# Antibody mutations at the helical face of a MafI family immunity protein

The binder, an antibody Fv, covered a mostly helical face of a MafI family immunity protein, where hydrophobic side chains lay among acidic residues and a few arginines. No binder here was made or assayed; all structures and outcomes were computed.

Target sequence: MECSTSLAGVSDPCGLNGCALPWSSCDTGGMSAVDYDDLRGRLMALLIGFGDRLTAEQSRLGHEFLDHNELGLALEIMADWLAEDSAAIADSEHDAMVRLAADMGMDDRVVRVLGDIPRSG

Starting design: VH: EVQLVESGPGLVKPSETLSLTCTVSRFLISLLYWTWIRQPPGKGLEWIGGIDRSGSTYYSSWAKSRVTISVDTSKNQFSLKLSSVTAADTAVYYCARGHNISPRLYSRFDLWGQGTLVTVSS VL: DIQMTQSPSSLSASVGDRVTITCQSIKSIGSIIVGWYQQKPGKAPKLLIYEASTLQSGVPSRFSGSGSGTDFTLTISSLQPEDFATYYCAGYLSSSVPTTFGQGTKVEIK

The predicted pose of the binder on its target:
């Protein structure tokens, strides 16, 4: 059911280019390479933006995870570090991390851990 | 896909040193935490110890006097040495990936080698 | 090092049964964090649950974990043919690294 695809809306036989449901949940095929670059950039922006809320060692390890495409692990551990240190995050930072978890198909654990992190607004 | 493979002699004489190496593929060993777990035939799992990215080692109470775990980042490998072996050390030895970067995850062993049997016999 | 005691040591069950395995710490100074592992003959253990109740990615939702303090439970809501295996808990104190496995629970076909 791989669609013809560089051109959306072509023919329904291939089906459902984005699949079943909201386009956001769709096909995996043609999106995977773009998704990795986009996901890494968004994660890197968060990592840099946390600044002093992470230790120098934590920041360096986060960069290493991202450099080696361990994107899910990077998100998971940033959430754990912020929760363990009770480092407050903005609502926009929280929402960005929740959206990243969803975009990467991660389980509920990251969202639960994010709920333990204080909010600064 | 990330893989862990144990290697080393399958037969070790009593009183000698058991020596195993775990080779990690498609994951930089310096990123996480690495452990050795063994299972005597017909018995349960027994955690031996592990090593983290800083080179710090952790051992079960029984292992402290006989076990050395080390890492070679240039080869992406980590190793187990168990000295003064007896028949009680006959077991399948597994290497496994762990997560000591958060206190919540220290025993999340999410990736295991296939195991290698080491027999201690004359 | 803490000690983890599993019960039962073995059980027999049929496909479709609800199976419950418990793991109990004998010593608790601080918070105990538990994971659950499945092992089939000749194979390496496979992580099912960590942090007491978090399902590892790729593990079927019929597996669940619960518990806190010193008492922890693995439940299989509807046993499947591929679930006949030996199950281990593994626990550690949150302030420490050394881990202890329970002695295992063999789930056999009836």
């Amino acid at each position: 059911m791989e669609c013809s695809t560089s051109l959306a809306g072509v023919s329904d036989p291939c089906g459902l280019n984005g699949c079943a449901l909201p386009w956001s949940s769709c096909d995996t095929g043609g999106m995977s390479a773009v998704d990795y670059d986009d996901l890494r950039g968004r994660l890197m922006a968060l990592l840099i933006g946390f600044g002093d809320r992470l230790t120098a060692e934590q920041s360096r390890l986060g960069h290493e995870f991202l450099d080696h495409n361990e994107l899910g692990l990077a998100l998971e551990i940033m959430a754990d570090w912020l929760a363990e240190d009770s480092a407050a995050i903005a609502d926009s930072e929280h929402d960005a991390m929740v959206r990243l978890a969803a975009d990467m198909g991660m389980d509920d654990r990251v969202v639960r851990v994010l709920g333990d992190i204080p909010r600064s607004g | 896909e990330v893989q862990l493979v144990e290697s080393g002699p399958g037969l070790v004489k009593p009183s000698e040193t058991l020596s195993l190496t775990c080779t990690v593929s498609r994951f930089l060993i310096s990123l996480l935490y690495w452990t050795w777990i063994r299972q005597p035939p017909g018995k349960g799992l027994e955690w031996i110890g592990g090593i983290d990215r800083s080179g710090s080692t952790y051992y079960s109470s029984w292992a402290k006097s006989r076990v050395t775990i080390s890492v070679d980042t240039s080869k992406n490998q980590f190793s187990l040495k168990l000295s003064s072996v007896t028949a009680a050390d006959t077991a399948v030895y597994y290497c496994a990936r762990g997560h000591n970067i958060s206190p919540r995850l220290y025993s999340r062993f999410d990736l295991w080698g296939q195991g290698t049997l080491v027999t201690v016999s004359s | 090092d803490i000690q983890m005691t599993q019960s039962p040591s073995s059980l027999s069950a049929s496909v479709g049964d609800r199976v419950t395995i418990t793991c109990q710490s004998i010593k608790s100074i601080g918070s105990i964090i538990v994971g659950w592992y499945q092992q089939k003959p000749g194979k390496a253990p496979k992580l099912l649950i960590y942090e007491a109740s978090t399902l590892q990615s790729g593990v079927p939702s019929r597996f669940s974990g619960s518990g806190s303090g010193t008492d922890f439970t693995l439940t299989i809501s509807s046993l499947q043919p591929e679930d006949f295996a030996t199950y281990y808990c593994a626990g550690y104190l949150s302030s420490s690294v050394p881990t202890t496995f329970g002695q295992g629970t063999k789930v056999e076909i009836k």

Numbering is sequential along each chain. Binder residues are marked heavy or light, and unmarked residues belong to the target.

## The acidic side of the site

The first candidate carried heavy P103Y in CDR-H3, where the proline only grazed Glu84. After this mutation, the binder was predicted to hold the target more tightly than the starting design, and it became the best design so far. The tyrosine lay against Glu84 and made a backbone hydrogen bond to it, while heavy Ile101 reached Leu61 in a shifted pose. Either change may have helped in this setting.

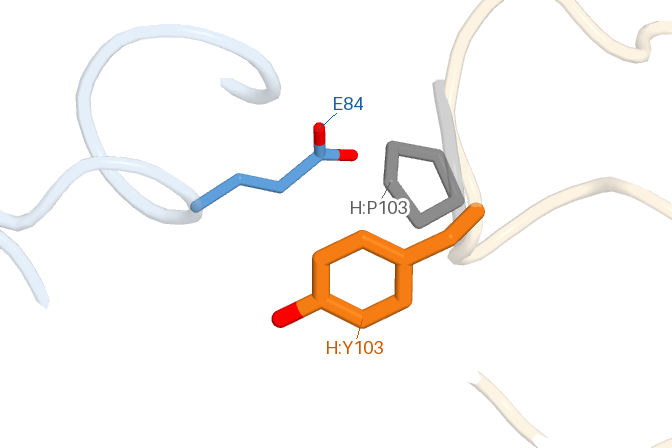
Heavy P103Y near Glu84, with the old binder laid onto the new pose (old side chain gray, new orange, target blue). Throughout, dashed lines are the polar contacts of just the one model drawn; some don't hold up in repeat predictions, and the text doesn't count them.

Heavy R53Y replaced a CDR-H2 arginine that touched Leu61 and formed salt bridges with Glu57 and Glu64. Predicted engagement remained about steady, and the mutation was not kept. The tyrosine rested on Glu57 and Leu61, perhaps offsetting the lost charge pairs, while heavy Ile101 left Leu61.

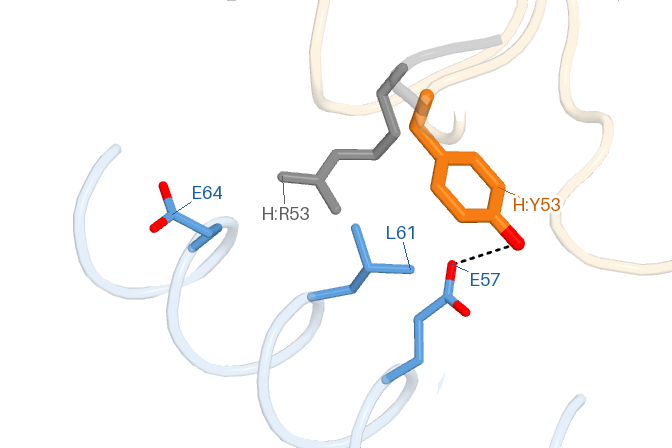
Heavy R53Y with Glu57, Leu61 and Glu64.

## CDR-H1 and the surface around His68

Heavy L28F + L31Y + L32F put aromatic rings in place of leucines, the first touching His68 and the others Phe65. It came with light Y50F, at a framework contact with Arg109. Predicted affinity fell far below that of the best design so far. No reliable pose emerged to explain why.

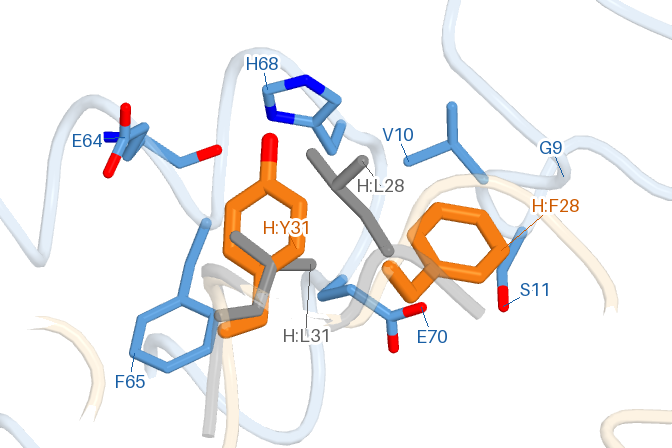
Heavy L31Y + L28F laid onto the earlier pose, near Glu64, Phe65 and His68.

The next candidate combined heavy F27D + L28D + S102E with light Y50W. Heavy Phe27 had touched Glu70 and Leu73, heavy Leu28 His68, and light Tyr50 Arg109; heavy Ser102 had met Asp80 and hydrogen-bonded to Glu84. With these mutations, the binder ranked far lower in predicted binding. Its pose was uncertain, though an acidic surface could plausibly repel the added carboxylates.

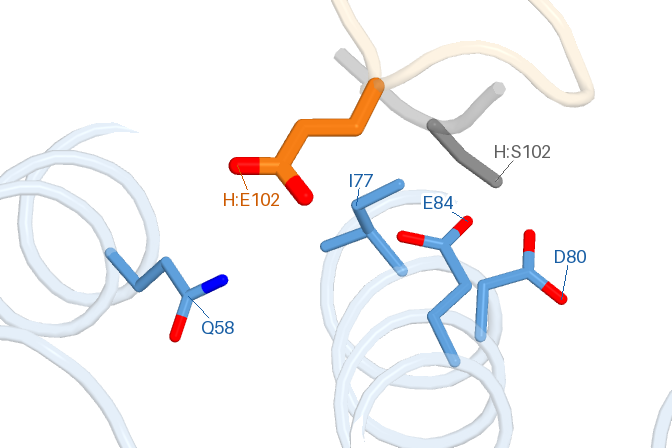
Heavy S102E laid onto the earlier pose, near Asp80 and Glu84.

Heavy L28R + Y103P changed the leucine against His68 and the tyrosine against Glu84. Afterwards, the modelled hold was far looser than that of the best design so far. Without a dependable pose, the cause stayed open.

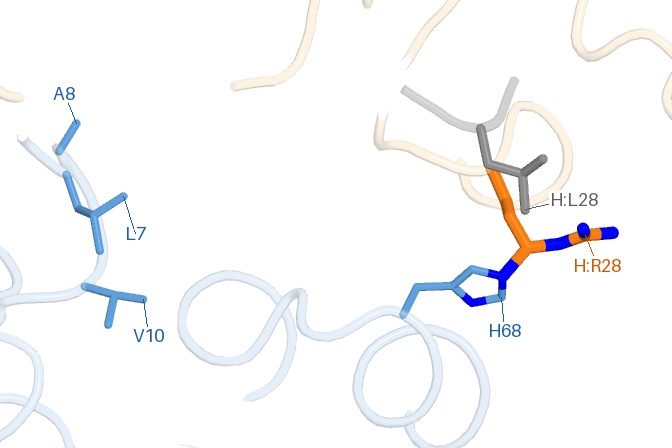
Heavy L28R with Leu7, Ala8, Val10 and His68.

## The hydrophobic patch and its borders

Heavy L28Y + R53Y + H99Y + I101V spanned all three heavy CDRs. The leucine had touched His68, the arginine had paired with Glu57 and Glu64, the histidine had brushed Leu73, and the isoleucine had covered Leu61, Phe65 and Ile77. Predicted engagement intensified, and all four mutations were carried forward.

In a shifted pose, heavy Tyr28 met His68, heavy Tyr53 met Glu57 and Leu61, and heavy Val101 retained Leu61, Ile77 and a backbone hydrogen bond to Trp81. Leu73 lost heavy Phe27 but gained heavy Tyr99 and heavy Leu32, while heavy Leu31 reached His68. A better hydrophobic fit seemed likely, although no single mutation could be credited.

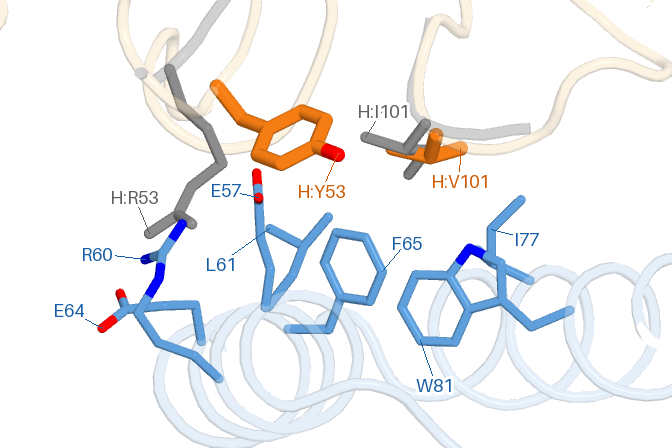
Heavy I101V + R53Y with Glu57, Leu61, Phe65, Ile77 and Trp81.

Heavy Y28W + Y53D + R104L came with light Y50F. The heavy tyrosines had covered His68, Glu57 and Leu61, heavy Arg104 had paired with Asp116 close to Arg109, and light Tyr50 had touched Arg109. Computed affinity declined steeply from the best design so far. The binder could not be placed reliably; an acid near Glu57 and the lost Asp116 pairing were possible causes.

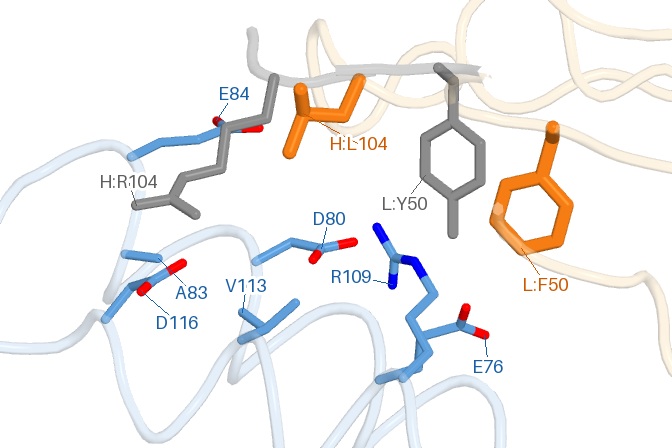
Heavy R104L and light Y50F with Asp80, Arg109 and Asp116.

## CDR-L3

Light Y92E altered a tyrosine with no consistent target contact. With glutamate there, the binder was predicted to rank far below the best design so far. No trustworthy pose was available, and contacts did not explain the loss. The ring may have supported neighbouring binder loops.

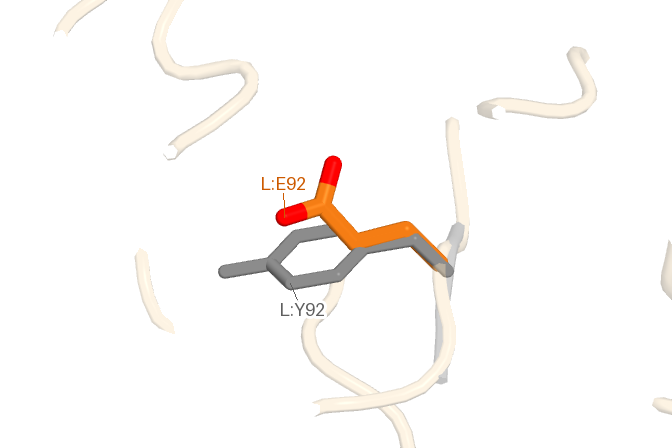
Light Y92E laid onto the earlier pose, with no target residue close enough to draw.

## CDR-H3 and its neighbouring loops

Heavy R108K replaced an arginine that formed a salt bridge with Glu76. After the swap, the predicted hold was looser. The pose moved and the lysine scarcely reached Glu76, suggesting that positive charge alone could not replace arginine's longer reach and broader tip.

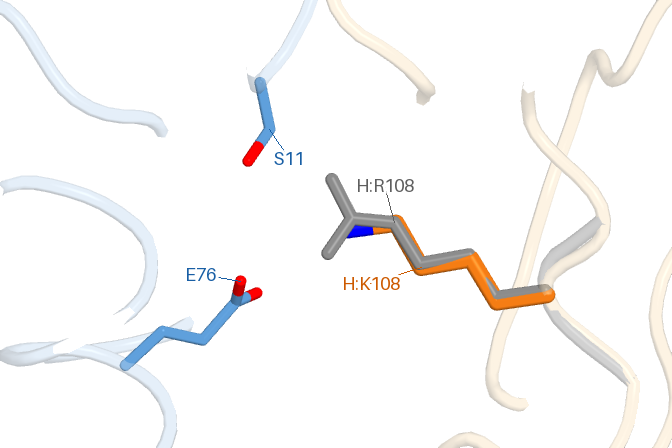
Heavy R108K near Ser11 and Glu76, with the old binder laid onto the new pose.

Heavy L31F + Y53M + Y103S + R104I changed, respectively, the contacts with Glu64, Phe65 and His68; with Glu57 and Leu61; with Glu84; and with Asp116. Modelled engagement faded sharply. The pose was too uncertain to assign blame.

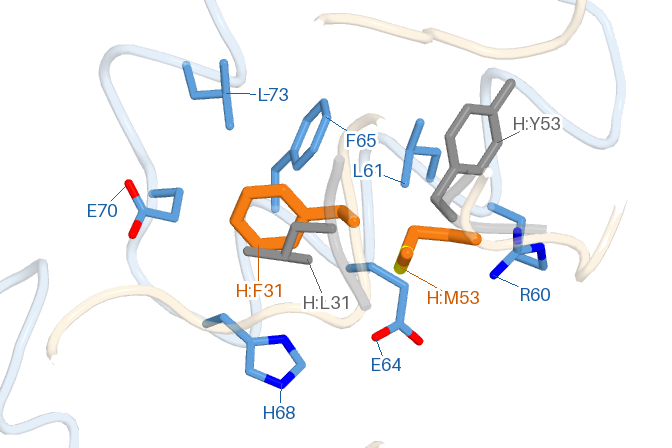
Heavy L31F + Y53M laid onto the earlier pose, near Leu61, Glu64, Phe65 and His68.

Heavy Y28L + Y99R + V101I + Y103P restored the starting residues facing His68, Ile77 and Glu84, and replaced the tyrosine on Leu73 with arginine. Predicted affinity dropped far below that of the best design so far. Heavy Arg99 paired with Glu76 instead of covering Leu73. As the pose shifted, heavy Ile101 missed Leu61, heavy Leu31 left His68, and heavy Arg108 approached Arg109. Poorer packing and repulsion may have outweighed the new salt bridge.

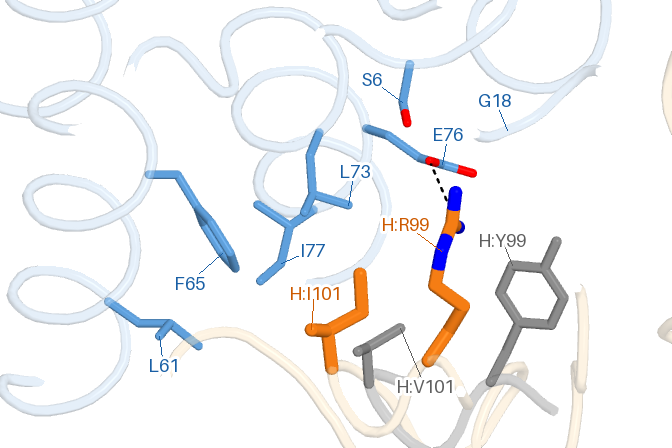
Heavy V101I + Y99R with Leu61, Leu73, Glu76 and Ile77.

In heavy R26W + L31P + Y53H + R104Y, the first position had lacked a lasting partner. The leucine had touched Glu64, Phe65 and His68, the tyrosine Glu57 and Leu61, and heavy Arg104 Asp116. This candidate ranked far lower in predicted binding and had no reliable pose. Proline might have distorted CDR-H1, and the Asp116 salt bridge was again impossible.

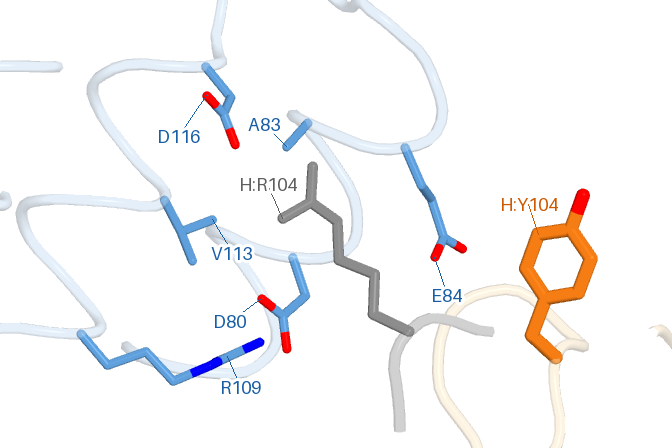
Heavy R104Y laid onto the earlier pose, near Glu84, Arg109 and Asp116.

Heavy S102N enlarged the serine that lay against Asp80 and hydrogen-bonded to Glu84. Afterwards, the binder was expected to hold far more loosely. Asparagine kept both contacts and added a hydrogen bond to the Asp80 backbone. However, the pose shifted, heavy Tyr103 lost its backbone bond to Glu84, and heavy Arg104 lost its Asp116 salt bridge. The extra bulk probably displaced the loop.

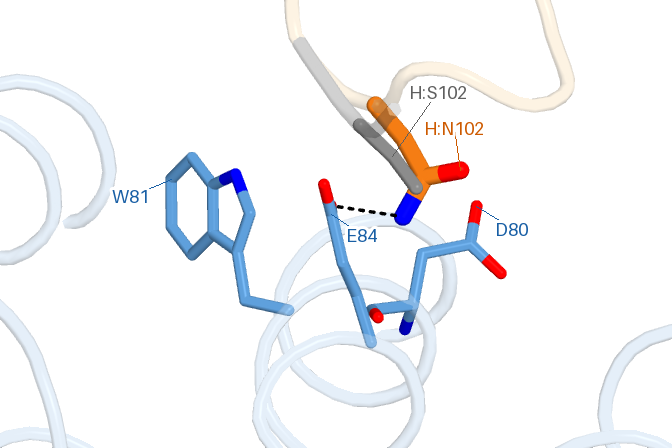
Heavy S102N with Asp80, Trp81 and Glu84.

Heavy Y53H + S102F changed the same serine along with the tyrosine on Glu57 and Leu61. Predicted engagement weakened greatly. No dependable pose resulted, but crowding near Asp80 would fit the other substitutions of this serine.

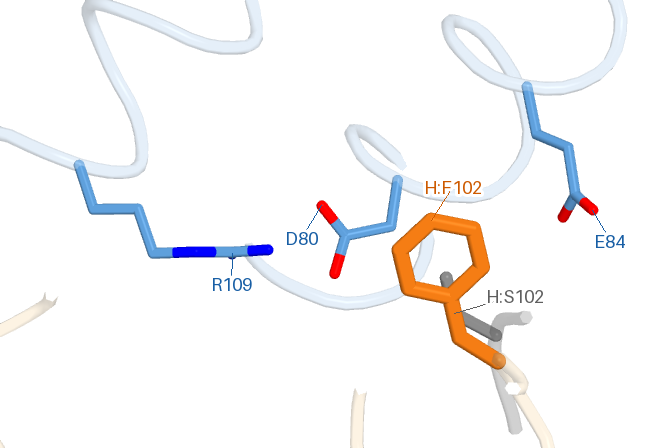
Heavy S102F with Asp80, Glu84 and Arg109.

Heavy I29V + Y103P shortened a CDR-H1 isoleucine with no regular target contact and removed the tyrosine at Glu84. Predicted affinity improved over the best design so far, and both mutations were kept. Heavy Val29 still had no steady partner, and heavy Pro103 rested on Glu84 without the backbone bond. Heavy Ser102 lost its hydrogen bond to Glu84, and heavy Arg108 its salt bridge with Glu76. These contacts did not explain the gain.

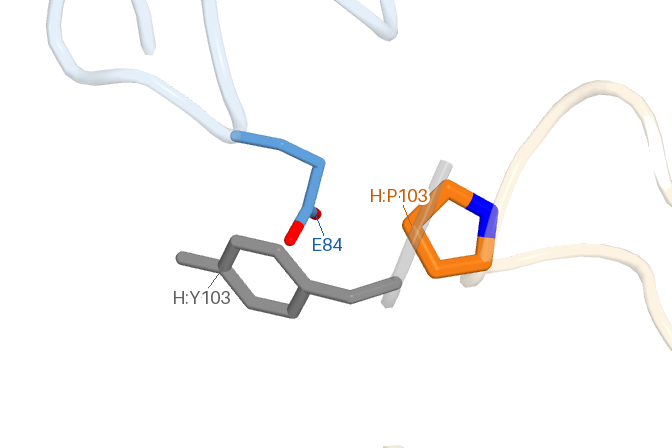
Heavy Y103P beside Glu84.

## The whole interface

That candidate was the overall best, with a confidently modelled interface and far better predicted binding than the start. Its net mutations were heavy L28Y + I29V + R53Y + H99Y + I101V.

Final design: VH: EVQLVESGPGLVKPSETLSLTCTVSRFYVSLLYWTWIRQPPGKGLEWIGGIDYSGSTYYSSWAKSRVTISVDTSKNQFSLKLSSVTAADTAVYYCARGYNVSPRLYSRFDLWGQGTLVTVSS VL: DIQMTQSPSSLSASVGDRVTITCQSIKSIGSIIVGWYQQKPGKAPKLLIYEASTLQSGVPSRFSGSGSGTDFTLTISSLQPEDFATYYCAGYLSSSVPTTFGQGTKVEIK

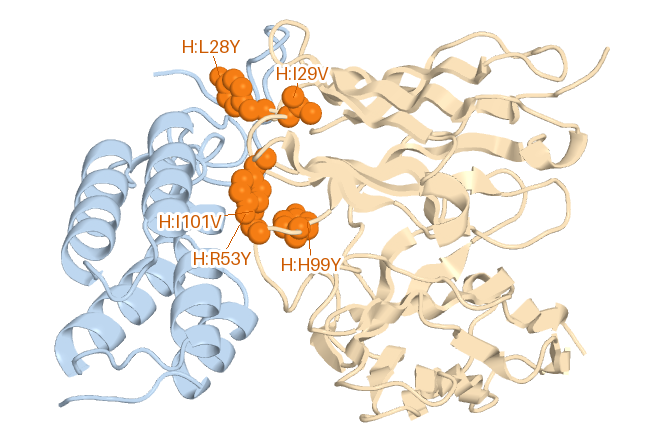
The final complex, with the target pale blue, the binder pale orange and side chains that differ from the start as orange spheres.

The predictions favored hydrophobic and aromatic coverage of the helices: heavy Leu31 on Phe65, heavy Leu32 and heavy Tyr99 on Leu73, heavy Tyr28 on His68, and heavy Tyr53 on Glu57 and Leu61. Heavy Val101 covered Leu61 and Ile77 and made a backbone bond to Trp81. The retained mutations helped as sets, and heavy position 103 accepted tyrosine or proline depending on its companions.

Along the charged border, the predictions favored a small serine at heavy 102 against Asp80. The best design also kept heavy Arg104 paired with Glu84 and Asp116, and light Tyr50, light Glu51 and light Thr54 around Arg109. Single mutations argued against asparagine at heavy 102, lysine at heavy 108 and glutamate at light 92. More tentatively, combinations argued against adding acids, replacing heavy Leu31 or light Tyr50, or removing the charge of heavy Arg104.